The target is a MaoC-like domain-containing protein from a Phycisphaeraceae bacterium, possibly just one domain of it. The site is mostly helical, with neighbouring loops, and mixes hydrophobic side chains with several acidic ones. The binder is a 114-residue nanobody.

Target sequence: MKKKAAVYRYDEIDIGSVHSFTRTITHDDVLKFAELSGDLNPLHLSEVFGRSSQFGKNVVHGMLTASLFSTLLGMYCPGEKCLYLGQTLQFKMPLFYEETVKVKGTVVNKVDALNILTMKTEIFRDKDLIVSGEAQIQLID

Starting nanobody: QVQLQESGGGLVQAGGSLRLSCAASGSITGLNVMGWYRQAPGKQREFVAISLGSLTNDAGSVKGRFTISRDNAKNTVYLQMNSLEPEDTAVYYCNVEVGRVAYWGQGTQVTVSA

Numbering runs sequentially along each chain, not by an antibody scheme. All structures and binding effects here are computed rather than measured, so they may be mistaken.

## Trial 1: I50K

The I50K variant's predicted grip on the target is far looser than the starting design's. In CDR2, I50 rests against target L45, whereas the lysine variant cannot be placed on the target with any confidence. There are no new contacts to interpret, but burying a charge beside a leucine is a likely problem. The starting design remains the current lead.

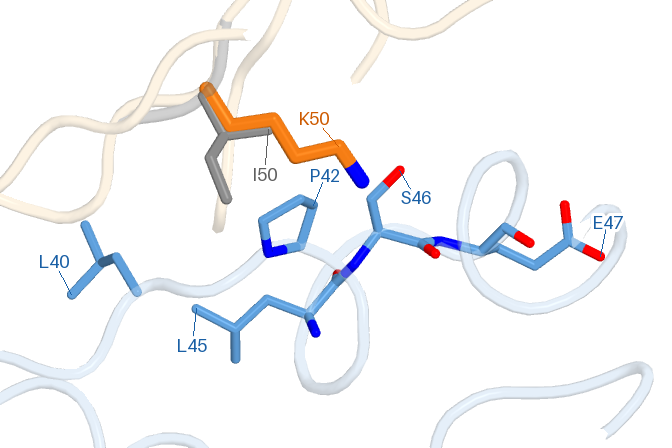
I50K laid onto the earlier pose near target L40, P42 and L45, with the old side chain gray, the new one orange and target residues blue. Dashes in these pictures mark polar contacts in a single prediction; a bond that most other predictions lack is treated as absent in the text.

## Trial 2: L31M

Once L31M is in the sequence, affinity is expected to be higher. This CDR1 leucine touches only the target's own L31, while methionine also reaches target K32 and E35. Its longer, flexible chain probably lies along the helix better, covering the carbon portions of those charged residues. This variant becomes the current lead.

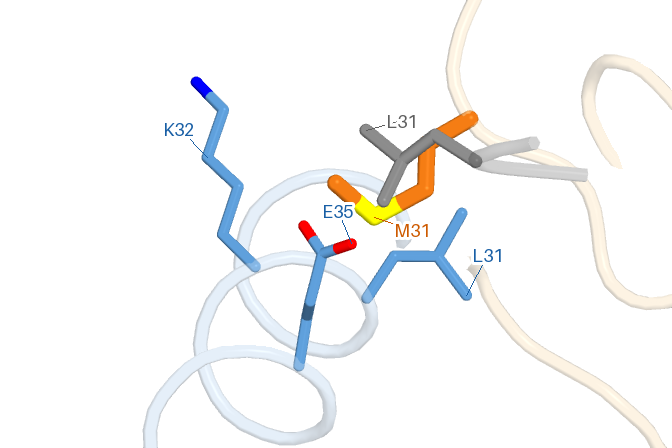
L31M beside target L31, K32 and E35.

## Trial 3: V33W

For V33W, the predicted affinity goes down. V33 in CDR1 sits against target L45. Tryptophan keeps that contact, hydrogen-bonds to the same residue's backbone and reaches target S46, but binder L52 loses its contact with target L31. The ring may be gaining its contacts at a neighbour's expense, and the swap is dropped.

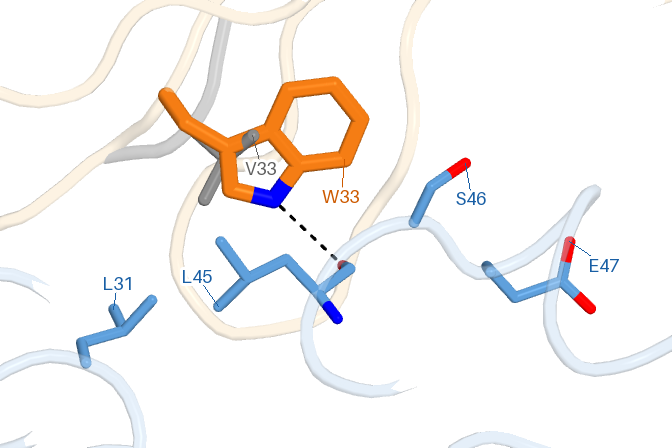
V33W with target L31, L45, S46 and E47.

## Trial 4: V33F+R100Q

The V33F+R100Q variant is modelled as holding the target much more loosely than the current lead. Phenylalanine adds target L31 to valine's contact with target L45. In CDR3, R100 lies against target H27, Y97 and E98, and glutamine loses the last of these. Crowding by the ring or removal of a positive charge near a glutamate could each hurt, but this trial cannot separate them. Neither swap is kept.

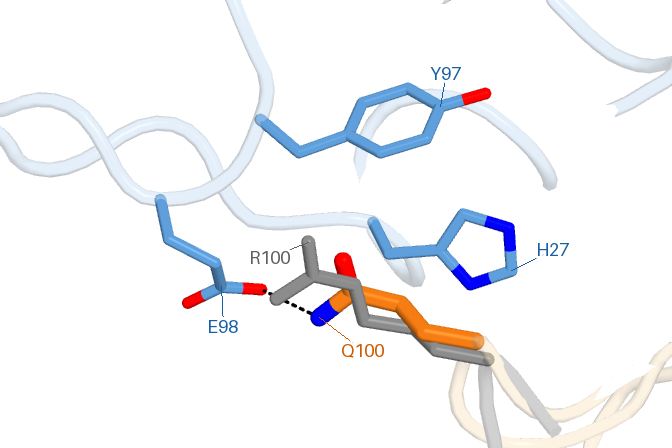
R100Q with target H27, Y97 and E98.

## Trial 5: I50D

With I50D in place, computed affinity is far lower. Isoleucine's contact with target L45 disappears, and the short aspartate only grazes target L40. Both charge signs have now fared badly here, which suggests that the position needs a hydrophobic side chain. I50 stays.

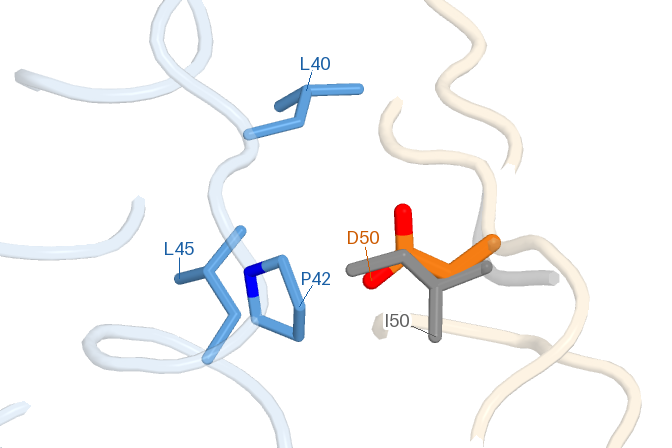
I50D near target L40, P42 and L45.

## Trial 6: V33F

V33F alone sends predicted affinity sharply down. Where valine meets target L45, the ring meets target L31, L45 and S46. Binder I50 also gains target L40, but binder L52 loses target L31, as it does with tryptophan.

So V33F can do large damage without R100Q. Both aromatics appear to fit less well than valine, which stays, though size alone cannot be the reason, since the bigger tryptophan costs less.

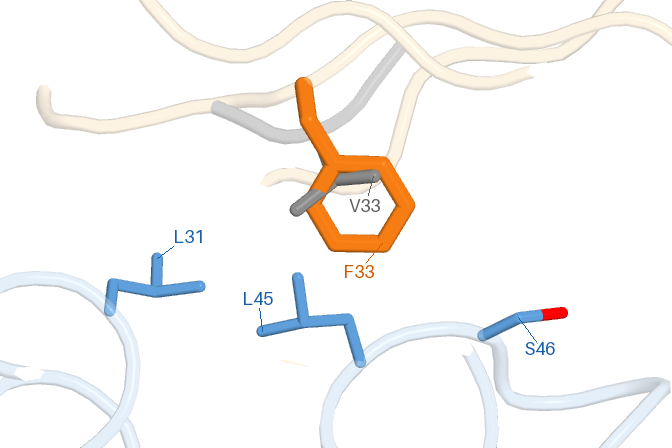
V33F with target L31, L45 and S46.

## Trial 7: L52I+G53Y

The L52I+G53Y variant's modelled hold is far weaker than the current lead's. L52 in CDR2 spans target L31, A34, E35 and L40, while isoleucine touches only target L40 and L45, giving up the helix residues that leucine covers. At binder position 53, tyrosine merely brushes target E35, just as glycine does. The lost packing is a plausible cause, but either swap could contribute, and both are discarded.

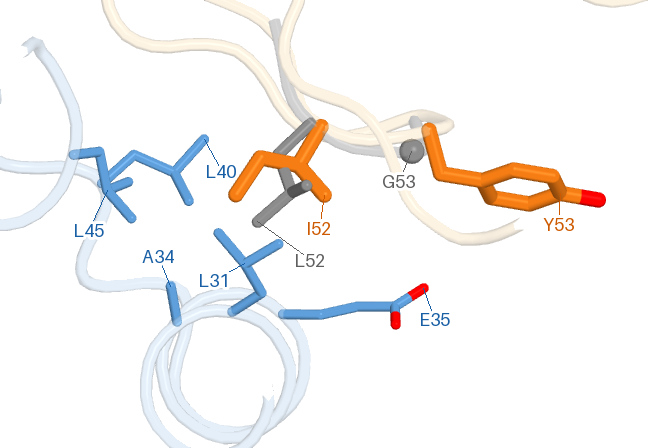
L52I+G53Y with target L31, A34, E35, L40 and L45.

## Trial 8: L52I

When L52I goes in by itself, affinity is predicted to be lower. Isoleucine retains target L31 and L40 but loses A34 and E35. It has the same atoms as leucine and branches closer to the backbone, so shape is probably what matters. The drop is smaller than in trial 7, implying that G53Y adds a cost in that pair. The current lead keeps L52.

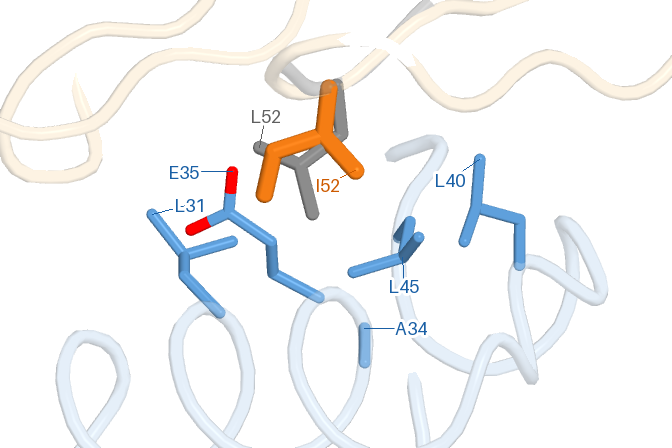
L52I among target L31, A34, E35, L40 and L45.

## Trial 9: I28L

For I28L, computed affinity is essentially flat. Neither side chain at this CDR1 position makes lasting contact with the target, which may be why exchanging the two isomers matters less here than at position 52. The swap is not carried forward.

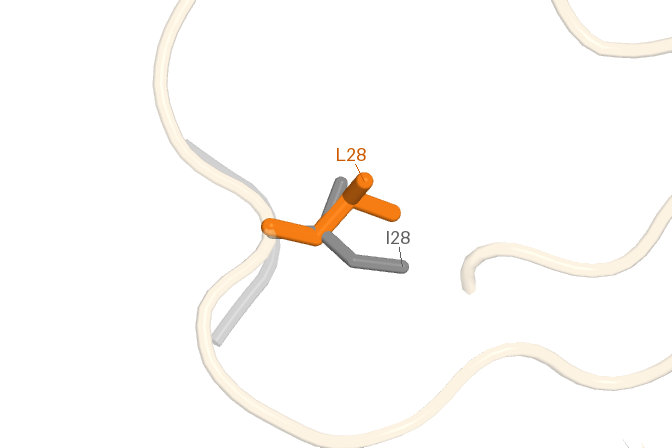
I28L, with no target residue near enough to draw.

## Trial 10: L55Y

The L55Y variant is expected to grip less tightly than the current lead. L55 in CDR2 lies against target E35 and L40. Tyrosine keeps target L40 but trades E35 for P42, and the ring may suit this spot less well than an aliphatic chain. Leucine stays.

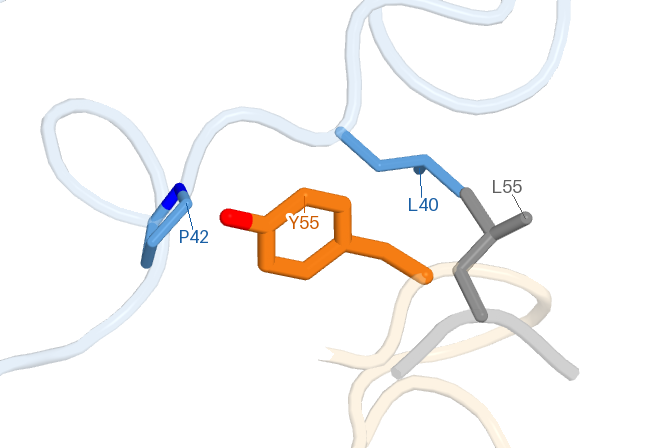
L55Y near target L40 and P42, with the old binder laid onto the new pose.

## Trial 11: T56V

With T56V in the sequence, predicted affinity is about unchanged. Threonine and valine have similar shapes, and at this CDR2 position both only skim target L40. The hydroxyl seems to matter little, and the current lead stands.

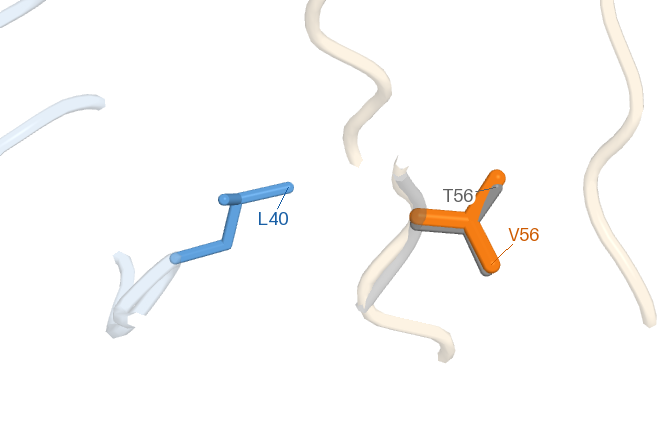
T56V beside target L40.

## Trial 12: G53K+D58E

G53K+D58E moves predicted affinity up. Both swaps are in CDR2. Glycine hardly reaches target E35, but lysine lies against it and forms a salt bridge, while binder position 58 has no stable target contact before or after. The new charge pair is the likelier explanation, although neither swap is tested alone. Both join L31M in the current lead.

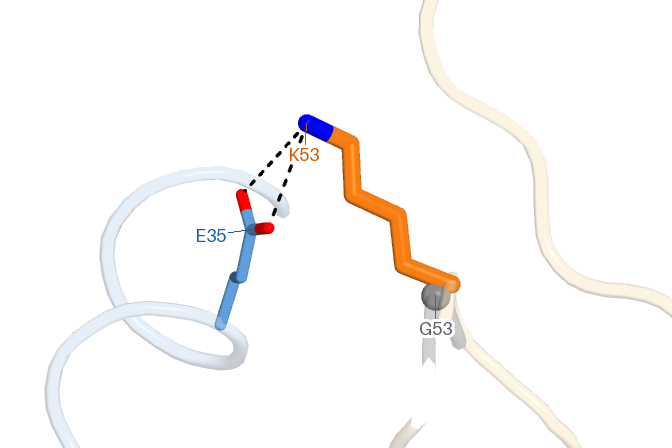
G53K beside target E35.

## Trial 13: L55Y

Made on the updated lead, L55Y again gives a looser predicted grip. This time tyrosine keeps both of leucine's partners, target E35 and L40, and adds target G38. These contacts do not explain the drop, and they suggest that losing target E35 is not the whole story in trial 10. L55 is retained.

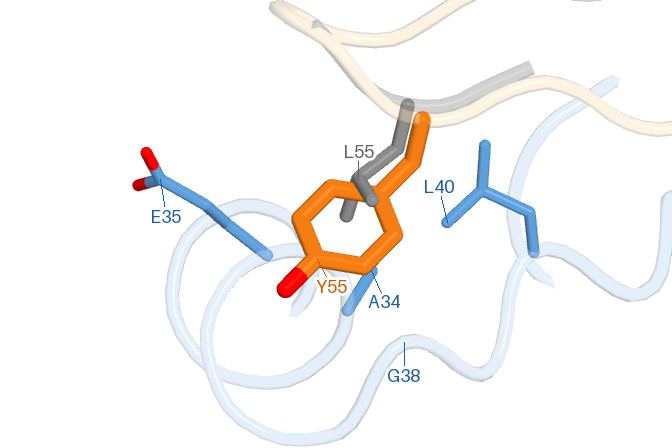
L55Y with target A34, E35, G38 and L40.

## Trial 14: L52V+E97T

Once L52V+E97T is introduced, modelled affinity is lower. The shorter valine gives up target L31, A34 and E35 and touches L40 instead. In CDR3, E97 rests on target E47 and hydrogen-bonds to its backbone, whereas threonine only grazes target H27. Binder M31 also loses target E35. Contacts disappear at both swapped positions, so neither takes the blame alone, and the pair is dropped.

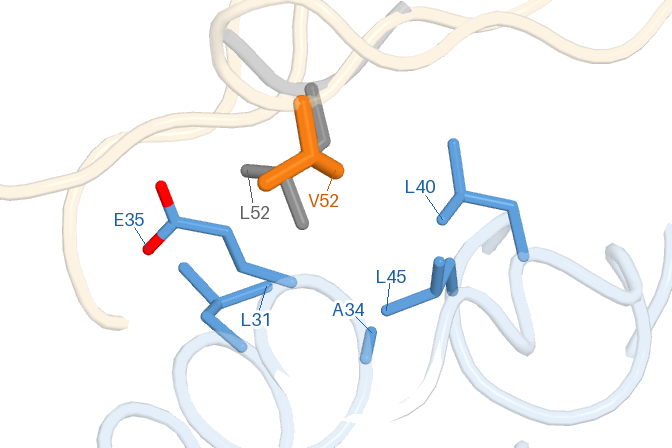
L52V with target L31, A34, E35, L40 and L45.

## Trial 15: L55I+N57L

For L55I+N57L, predicted affinity falls steeply. Isoleucine preserves leucine's contacts with target E35 and L40 and adds G38. Also in CDR2, N57 hydrogen-bonds to the backbone of target L40, while a leucine there can only lean against that residue. Leaving a backbone polar group without its partner could be costly, though the two swaps are not separated. Neither is kept.

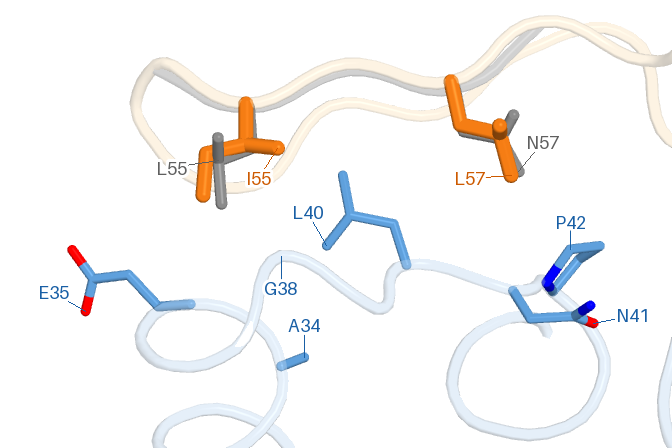
L55I+N57L near target E35, G38, L40, N41 and P42.

## The resulting design

The best design overall is L31M+G53K+D58E. It is predicted to bind far better than the start, with a confidently modelled interface.

Final nanobody: QVQLQESGGGLVQAGGSLRLSCAASGSITGMNVMGWYRQAPGKQREFVAISLKSLTNEAGSVKGRFTISRDNAKNTVYLQMNSLEPEDTAVYYCNVEVGRVAYWGQGTQVTVSA

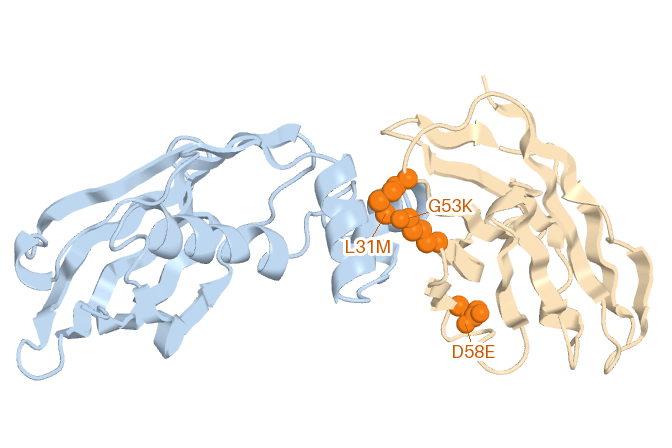
The whole final complex, with the target pale blue, the binder pale orange and the side chains of L31M+G53K+D58E as orange spheres.

The predictions favor well-fitted, nonaromatic side chains along the target helix that carries L31 to E35. On the binder, that means methionine at 31 and leucine at 52 and 55, with lysine at 53 (tested only alongside E58) pairing with target E35. Next to target L45, they favor hydrophobic isoleucine at binder position 50 and compact valine at 33.

The binder's framework also carries part of the modelled interface, though no trial varies it. F47 covers target P42 and F49, Y37 and W104 meet target V48, and Y37 hydrogen-bonds to target S46. Binder N57 and E97 supply hydrogen bonds to the target backbone, and R100 lies against target H27 and E98. Those three look worth keeping, although each is changed only as part of a pair.

The predictions argue against a charge at binder position 50, aromatic rings at 33, tyrosine at 55 and beta-branched residues at 52. They also favor fit over reach, since several swaps touch more of the target and are still expected to bind worse.